Reading a Binding Surface: Minibinder Variants Against a Bacterial HPt Domain

The most distinctive residue on this target surface is a histidine. The target is an HPt domain-containing protein from Pseudoalteromonas, and HPt domains are known for a histidine that carries a phosphoryl group in bacterial signaling relays. Around it lies a helical surface with greasy leucines and valines, scattered acids and a few small polar serines. A binder has to satisfy all three kinds of neighbor.

Every structure and every binding outcome here is computed; nothing was measured in a lab.

The target, or the domain of it used here, reads: MINQATFSQLQQDVGEQLAIQLLEVYLTESLELIKKLDIDSPQDVLEITAHSLKSSSRSYGALELASLCEKIEHQVKIGGVNAEVSTLITDVHAQSLVTFSHARELIDSTC

The binder is an 89-residue minibinder made mostly of helices, and it starts as: SPAFIRMLRRIIRFASREFGIDERELEEFVDKHLEGPEERELSPERVATIAKMLLRLLVRQAGRAGREGREAADERERFFREAARELSQ

Folding the sequences together gives this model.
């Protein structure tokens, strides 16, 4: 889910129209990044992708998604791609469905 | 930081000239929220975050201005990605 307080603060900081344009960029980029969070991806791809999605998700208030990405980045760094990482990848994909659906809803509600 | 905001203004002006992006609205955003009386309302960390968000938007818009062909769009994307890296320093 997109944290309401975080997104409302962005709208206040940059204006409602620009905040929606920025959220659309986040959604578009994150839809591509989530595909790379795959158990069959190389370790360096998992680390880079998880780091990128973590950072952008925090900026837009997708805090649960960011937390899962942080766990993936950490676990891959210390133990490589293992069963724990596989579970986290399943969890991050499930959370992404909820989060990206909410982002789409926010974007469409201003049109 | 005044230096940070000056760099952001240069990037916005470059994007407006090279890609035809509406400079006025972006300049008004900077004047209203980052440098004017409202500069004191945003922390340096918040300014940096918003600048990175704006650079990502500009990279996308430069890539979509594909009337000039893929090579020109790729060159503009590279420019803004380099600028984003420098702001992350």
């Amino acid at each position: 889910m997109i944290n309401q307080a975080t997104f409302s603060q962005l709208q206040q900081d940059v204006g409602e129209q620009l905040a929606i344009q920025l959220l659309e960029v986040y959604l578009t980029e994150s839809l591509e990044l989530i595909k790379k969070l795959d158990i069959d991806s190389p370790q360096d791809v998992l680390e880079i992708t998880a780091h990128s999605l973590k950072s952008s998700s925090r900026s837009y208030g997708a805090l649960e998604l960011a937390s899962l990405c942080e766990k993936i980045e950490h676990q891959v760094k210390i133990g490589g791609v293992n069963a724990e990482v596989s579970t986290l990848i399943t969890d991050v994909h499930a959370q992404s469905l909820v989060t990206f659906s909410h982002a789409r809803e926010l974007i469409d509600s201003t049109c | 930081s005044p230096a940070f905001i000056r760099m952001l203004r240069r990037i916005i002006r470059f994007a407006s000239r090279e890609f035809g992006i509406d400079e006025r609205e972006l300049e008004e955003f900077v004047d209203k929220h980052l440098e004017g009386p409202e500069e004191r309302e945003l922390s340096p960390e918040r300014v940096a975050t918003i600048a990175k968000m704006l650079l990502r938007l500009l990279v996308r818009q430069a890539g979509r201005a594909g009337r000039e062909g893929r090579e020109a769009a790729d060159e503009r994307e590279r420019f803004f990605r380099e600028a984003a890296r420098e702001l992350s320093q």

The histidine is the target's H51. Nearby helices supply L10, D13, V14, L18, L22, V25, E29, S59 and Y60, among others. The starting design has no dependable modelled placement on this surface, so its contacts can't be described. Each variant below is built on the best design so far and compared with it.

What happens when the starting design takes P37V/L42F/R56Q/E77D, two mutations in a loop, one in helix 3 and one in helix 4?

Prediction: binding is greatly improved, and all four mutations are carried forward. The binder now has a confident placement. V37 lightly touches the target's D13 and V14, F42 rests against D13, Q56 brushes V25 and E29, and D77 hydrogen-bonds to H51. With no trustworthy contacts beforehand, and four mutations made together, the gain can't be assigned to any one of them. One plausible contribution is the new greasy and aromatic surface in the loop beside V14 and D13.

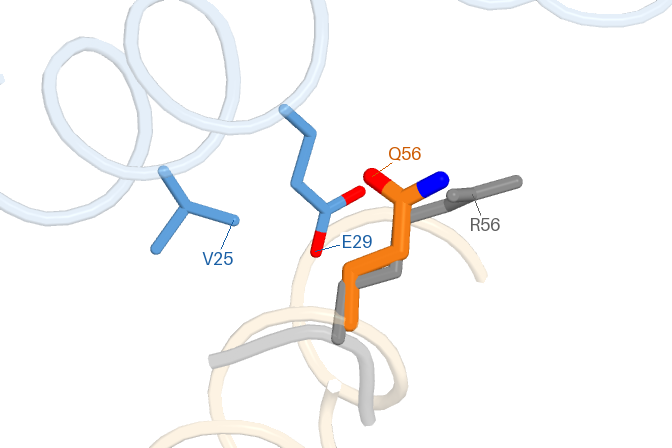
Close-up of R56Q, with the old side chain in gray, the new one in orange and the target's V25 and E29 in blue. Each close-up shows one of several predicted models, with close polar atoms joined by dashes; some don't hold up in repeat predictions, and the text doesn't count them.

What does D22S/T49E do, with one mutation in a loop away from the target and the other in helix 3 near S59?

Prediction: binding is improved, and both mutations join the best design so far. Residue 22 has no steady contact with the target as aspartate or as serine. Residue 49 lightly touches the target's S59 both before and after. Meanwhile the binder's R40 loses its hydrogen bond to the backbone of D13 and its packing there. The listed contacts therefore don't explain the gain. Glutamate is at least a reasonable partner for a serine, since it can hydrogen-bond, but D22S may matter as much.

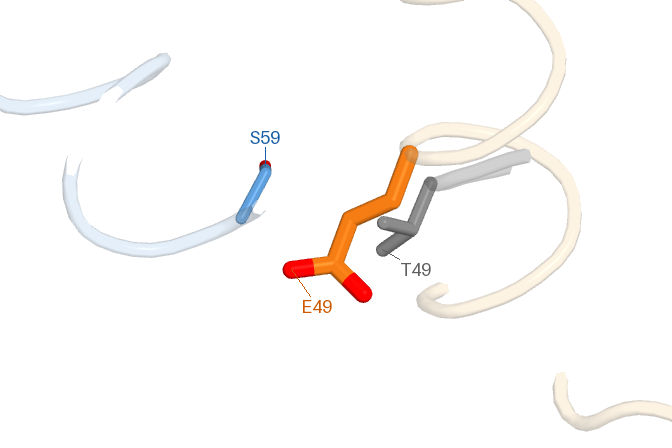
Close-up of T49E, with the target's S59.

Does A3L/F14A/A65E/R70P change the picture, given two mutations in helix 1, one in a loop and one in helix 4?

Prediction: binding is essentially unchanged, so the best design so far stays as it was. Positions 3, 14 and 65 have no steady target contact before or after. At position 70, arginine sits against the target's I48, and proline sits against both I48 and H51. Most of this set lies away from the interface, which probably explains the small effect, although opposing effects could also cancel out.

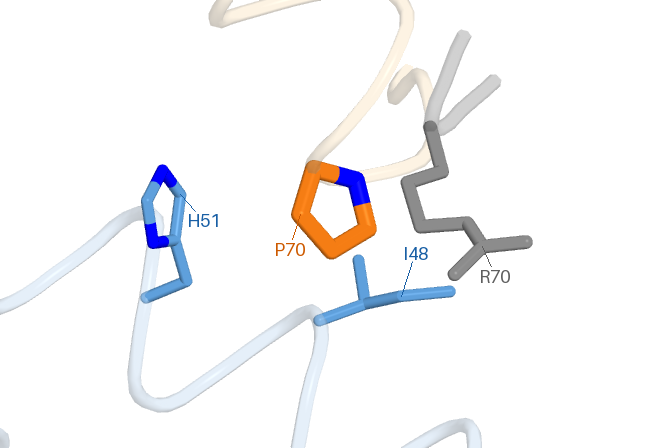
Close-up of R70P, with the old binder laid onto the new pose and the target's I48 and H51 drawn.

How does the design respond to M53R/R70I, which puts a charge in the middle of helix 3 and removes one from helix 4?

Prediction: binding is greatly reduced, and the variant is dropped. In the best design so far, M53 nestles among the target's L10, L22, S59 and Y60, while R70 lies against I48. The variant has no reliable placement, so its new contacts can't be read. A charged arginine is likely a poor replacement for methionine among greasy neighbors, but R70I changed at the same time and may share the blame.

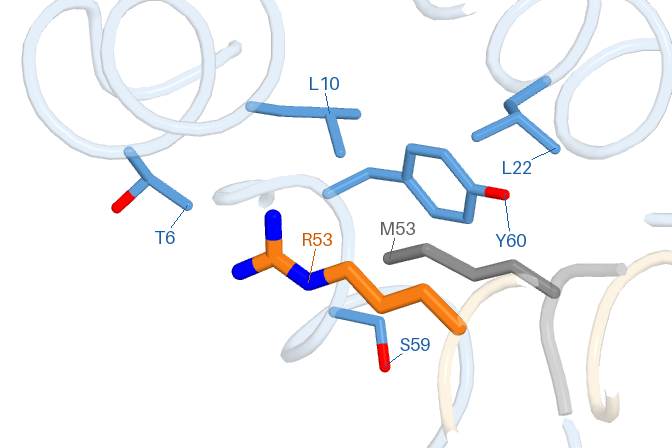
Close-up of M53R, with the target's T6, L10, L22, S59 and Y60.

What follows from L34A/A72G, two mutations that trim side chains, one in a loop and one in helix 4?

Prediction: binding is reduced, and neither mutation is kept. L34 makes a light contact with the target's L18, and alanine loses it. Position 72 has no steady target contact either way. Elsewhere, R40 regains packing against D13 and L57 gains contact with Q21, yet these don't rescue the result. Losing greasy surface next to L18 may contribute, as may the extra flexibility glycine tends to bring to a helix; the pair can't be separated.

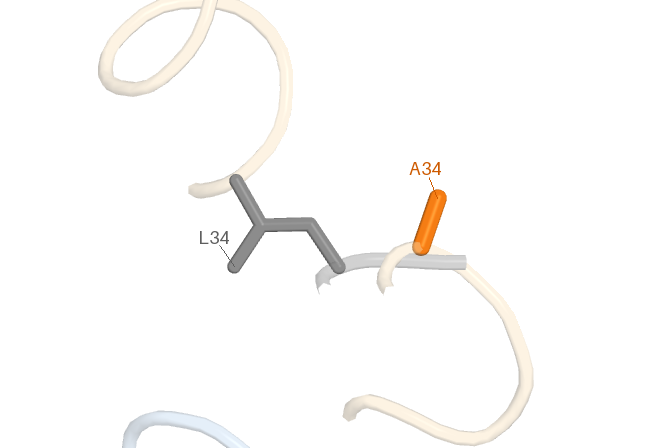
Close-up of L34A, with the old binder laid onto the new pose; no target residue is close enough to be drawn.

What does Q56N/L57Y do, with two neighboring mutations in helix 3, on the side facing the target?

Prediction: binding is greatly reduced, and the best design so far stands. N56 keeps the light touch on V25 and E29 that Q56 had. L57 lies against the target's L22 and V25; Y57 keeps both, adds packing on Q21 and also hydrogen-bonds to it. In exchange, the binder's H33 loses its own hydrogen bond to Q21. On contacts alone, so large a drop is not explained. One possibility is that a bigger, partly polar tyrosine suits this greasy patch less well than leucine.

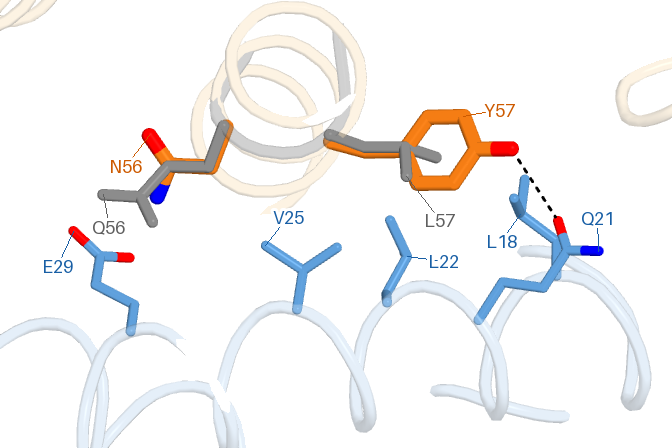
Close-up of L57Y and Q56N, with the target's L18, Q21, L22, V25 and E29.

Does D74I matter, swapping an acid for a greasy side chain in helix 4, near H51?

Prediction: binding is unchanged, and the mutation is not adopted. D74 only grazes the target's H51, and I74 has no steady contact at all. So slight a touch probably contributes little in this version of the design.

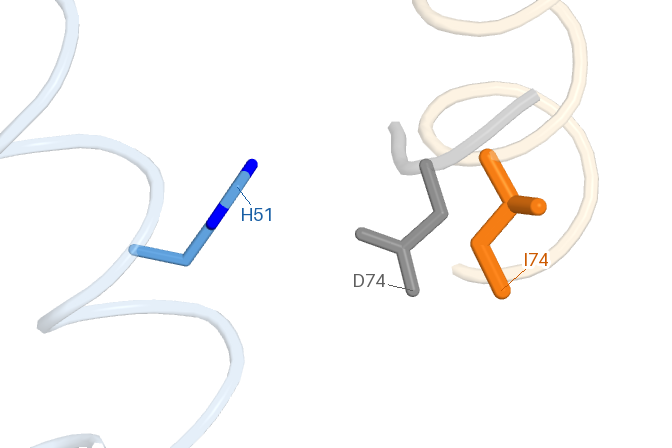
Close-up of D74I, with the target's H51.

What about R46K/E49V/Q56L/R70H, three mutations along helix 3 and one in helix 4?

Prediction: binding is greatly reduced, and all four mutations are set aside. Before the change, R46 forms a salt bridge with the target's D13, E49 brushes S59, Q56 touches V25 and E29, and R70 lies against I48. Afterward there is no trustworthy placement to compare. Lysine keeps the positive charge at position 46, so lost charge there is not an obvious cause. Valine does remove the charge and hydrogen-bonding ability of E49, but with four mutations at once the culprit stays unknown.

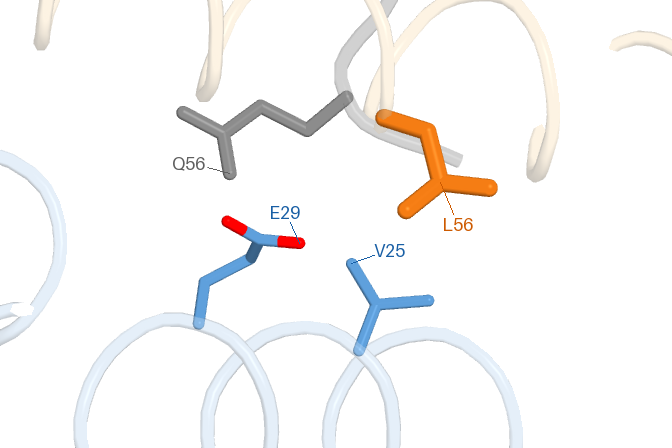
Close-up of Q56L, with the target's V25 and E29.

Can V59A, a small trim in helix 3, affect a position that doesn't steadily touch the target?

Prediction: binding is reduced, and valine stays. Neither V59 nor A59 has steady target contact, and R40 even gains packing on D13 and a hydrogen bond to its backbone. The contacts don't account for the loss. Alanine is smaller than valine, so the binder's own packing may be looser, but that is only an inference.

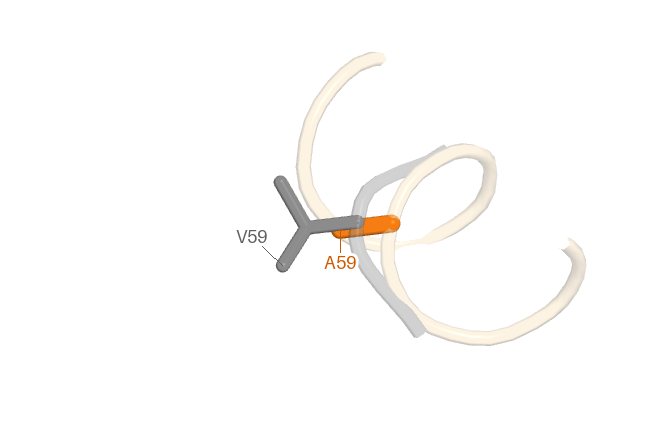
Close-up of V59A; no target residue is close enough to be drawn.

What does I50T do, exchanging a greasy helix 3 side chain for a smaller, more polar one?

Prediction: binding is greatly reduced, and the best design so far keeps its isoleucine. I50 sits against the target's V14, a greasy-to-greasy match. With threonine, no confident placement remains. Because this mutation was made alone, the loss belongs to position 50, and the likely reason is that threonine offers less greasy surface to V14.

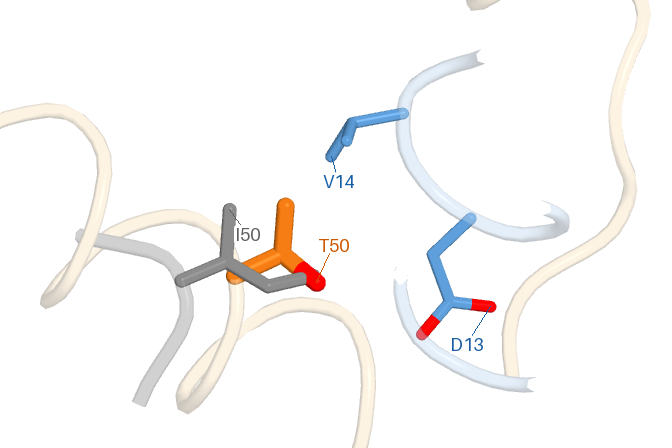
Close-up of I50T, with the target's D13 and V14.

Is the loop valine needed, or will V37A do as well?

Prediction: binding is unchanged, and the best design so far stays the reference. V37 makes only light contact with the target's D13 and V14, and A37 has no steady contact. The touch is probably too slight for its loss to show.

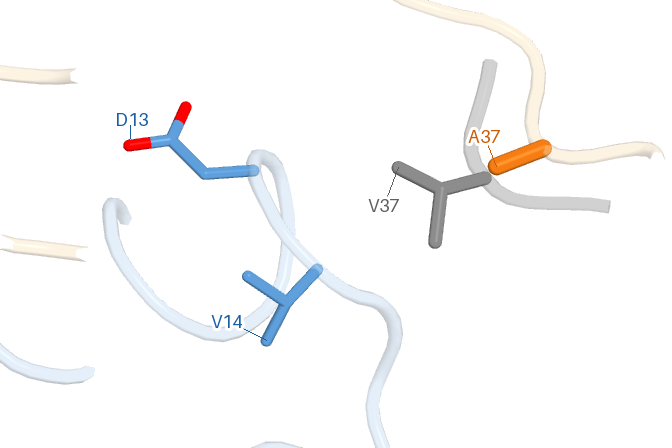
Close-up of V37A, with the target's D13 and V14.

How does D74R fare, reversing the charge at the helix 4 position near H51?

Prediction: binding is about the same, and the mutation is not carried forward. D74 grazes H51, while R74 grazes I48 instead. Since both contacts are faint, it makes sense that even a reversed charge has little effect here.

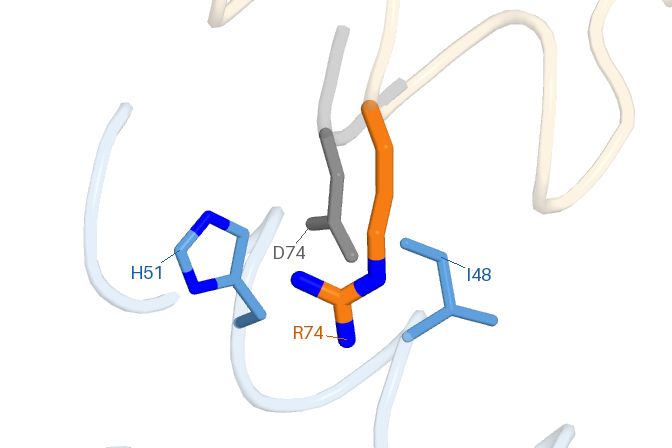
Close-up of D74R, with the target's I48 and H51.

What does A73I add, placing a larger greasy side chain next door in helix 4?

Prediction: binding shows no real change, and alanine remains. A73 has no steady target contact, whereas I73 settles against both I48 and H51. The new contact is real in the model but brings no predicted benefit, and the contacts don't say why.

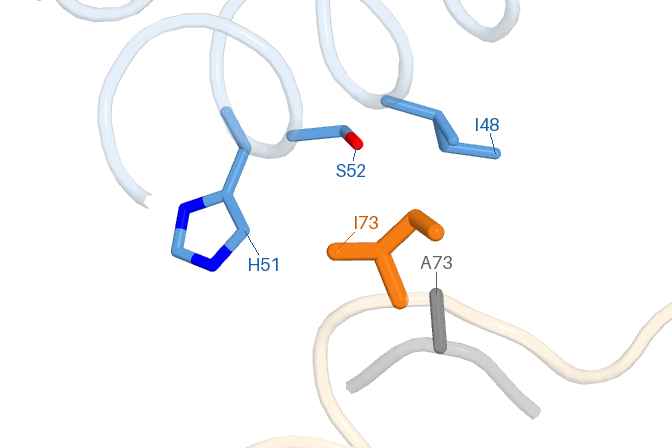
Close-up of A73I, with the target's I48, H51 and S52.

Does F42R/A65N suit the target, offering its D13 a positive charge from the loop?

Prediction: binding is greatly reduced, and F42 and A65 both stay. F42 rests against the target's D13. R42 also packs there, and adds a salt bridge with D13 and a hydrogen bond to its backbone. Position 65 has no steady contact in either version. Judged by that one corner, the variant looks richer, but the whole pose shifts. The loss of an aromatic side chain may be part of the cause, though the contacts don't settle it and A65N came along too.

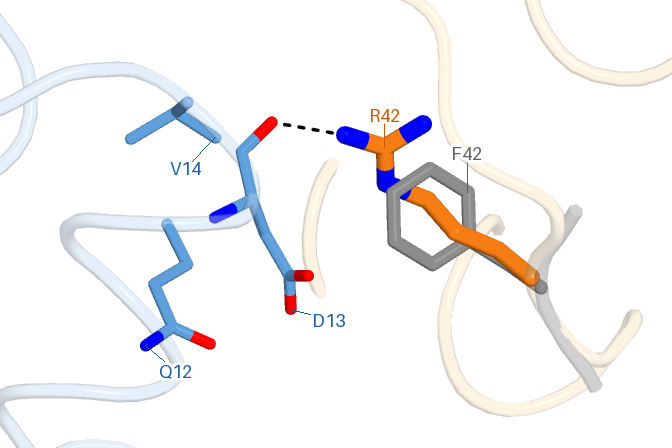
Close-up of F42R, with the target's Q12, D13 and V14.

What happens with R46L, a single mutation in helix 3 opposite D13?

Prediction: binding is greatly reduced, and arginine is kept. R46 forms a salt bridge with the target's D13; with leucine, the model finds no dependable placement. This mutation stands alone, so the loss belongs to position 46. Leucine has no charge with which to answer the aspartate, which is the likeliest reason.

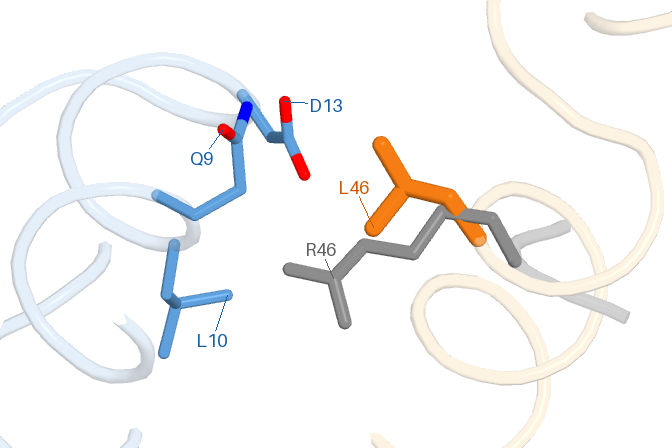
Close-up of R46L, with the variant laid onto the earlier design's pose and the target's Q9, L10 and D13 drawn.

How does I50Y/M53T behave, changing two helix 3 residues that both face the target?

Prediction: binding is greatly reduced, and the pair is rejected. I50 sits against V14, and M53 lies among L10, L22, S59 and Y60. The variant has no confident placement. Tyrosine is bulkier and more polar than isoleucine, and threonine is shorter and more polar than methionine, so either could fit these greasy neighbors poorly. The two effects can't be told apart.

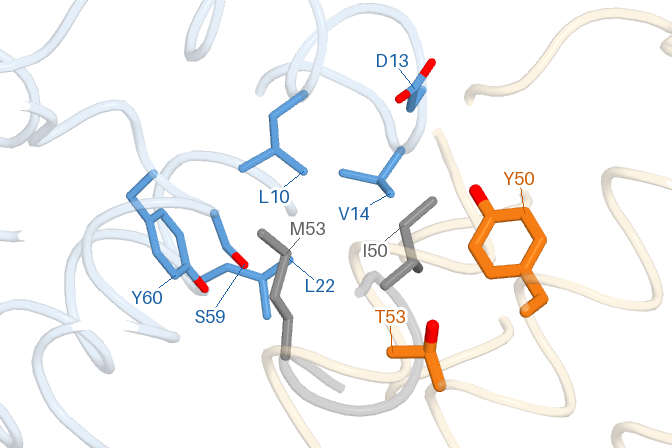
Close-up of M53T and I50Y, with the variant laid onto the earlier design's pose and the target's L10, D13, V14, L22, S59 and Y60 drawn.

What about M53N/A73Y, with a polar side chain in helix 3 and an aromatic one in helix 4?

Prediction: binding is greatly reduced, and the best design so far is untouched. M53 has the same four target neighbors as before, A73 has no steady contact, and the variant's own placement can't be trusted. Asparagine is strongly polar, so it probably sits badly beside L10 and L22. A73Y may add to the harm; isoleucine was tolerated at position 73, but tyrosine is larger.

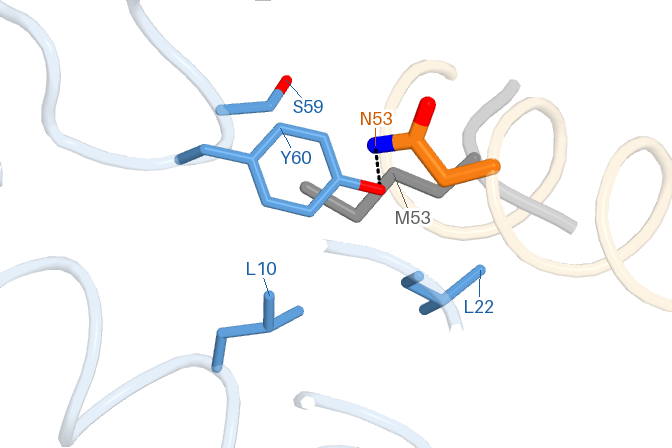
Close-up of M53N, with the target's L10, L22, S59 and Y60.

Does F79E do anything, putting a charge in helix 4 at a position without steady target contact?

Prediction: binding is greatly improved, and E79 becomes part of the best design so far. Residue 79 still doesn't steadily touch the target. The visible changes are elsewhere: Q56 now packs against V25, and R70 packs against E29 and forms a salt bridge with it. The pairing of opposite charges between the binder's R70 and the target's E29 is a plausible source of the gain. How a mutation at position 79 brings it about is not shown by the contacts.

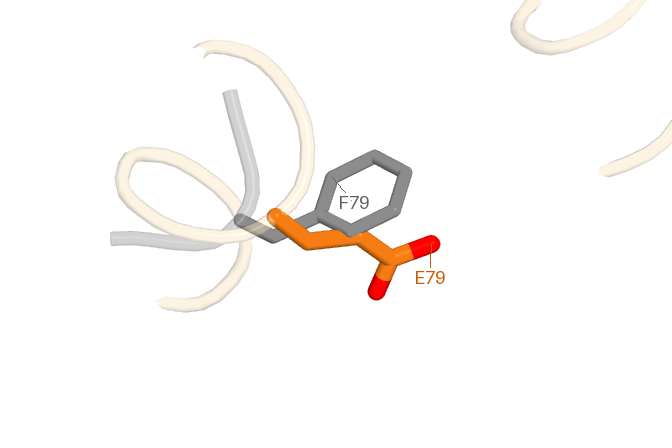
Close-up of F79E; no target residue is close enough to be drawn.

What does D74I do now, when the same mutation is made in the design that carries E79?

Prediction: binding is greatly reduced, and D74 stays. In this design D74 hydrogen-bonds to the target's S52, whereas I74 packs on H51 instead. Other contacts rearrange too. The binder's K52 gains a hydrogen bond to S55, and R60 trades its hydrogen bond to T28 for a salt bridge with E29. Q56 loses its packing on V25, and R70 loses its packing on E29. Isoleucine's side chain can't hydrogen-bond, which may explain why the mutation costs so much here yet was neutral when D74 merely grazed H51.

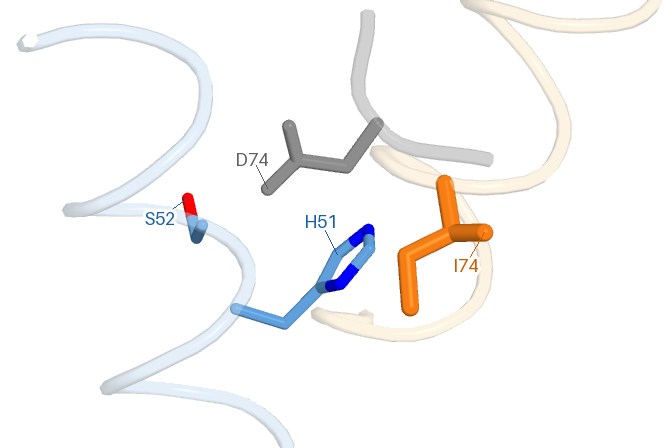
Close-up of D74I, with the target's H51 and S52.

The overall best is therefore the variant that added F79E. It carries D22S/P37V/L42F/T49E/R56Q/E77D/F79E relative to the start, and its predicted binding is greatly improved over the starting design. Its sequence is: SPAFIRMLRRIIRFASREFGISERELEEFVDKHLEGVEEREFSPERVAEIAKMLLQLLVRQAGRAGREGREAADERDREFREAARELSQ

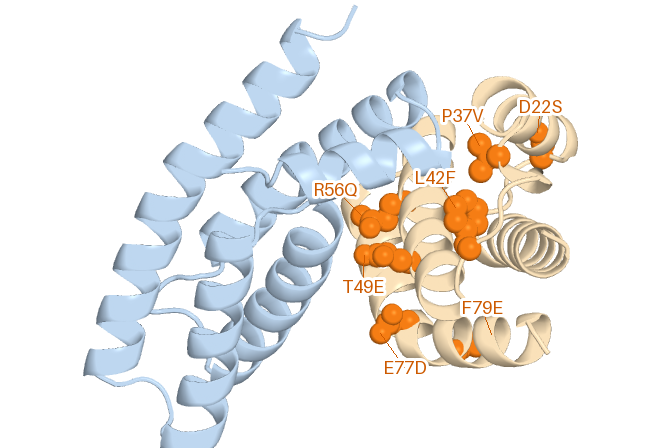
The whole final complex, with the target in pale blue, the binder in pale orange and the side chains that differ from the start shown as orange spheres.

What does this target want from a binder? Above all, the predictions favor a helix with a greasy face set against L10, V14, L18, L22 and V25. In the final design I50, M53, L54 and L57 provide it. Position 50 has the clearest evidence, since I50T alone is costly. Every set that replaces M53 with a polar or charged residue also fares far worse, though each had a companion mutation. Leucine looks preferable to tyrosine at position 57, with the same caution.

Next, D13 wants a positive charge from position 46. R46L alone is very costly, and the set containing R46K gives no assurance that lysine can stand in. A second arginine, at position 42, is not favored despite its extra contacts; an aromatic residue there accompanies the better designs.

Around the edges, polar partners help when they are well matched. In the final design E49 hydrogen-bonds to S59, D74 to S52, H33 to Q21 and R60 to T28, while R70 pairs with E29 despite having the like-charged K36 close by. Position 74 tolerated isoleucine and arginine earlier, but isoleucine is costly once the S52 hydrogen bond is in place, so a position's value depends on the design around it. Position 37 asks for little: valine and alanine were predicted to be equivalent when tested.

The predictions advise against polar or charged replacements in the greasy center, against losing the charge opposite D13, and against trimming V59 merely because it doesn't touch the target. They also caution against counting contacts as progress: A73I gained some for no benefit, and F42R gained some in a variant that fared far worse.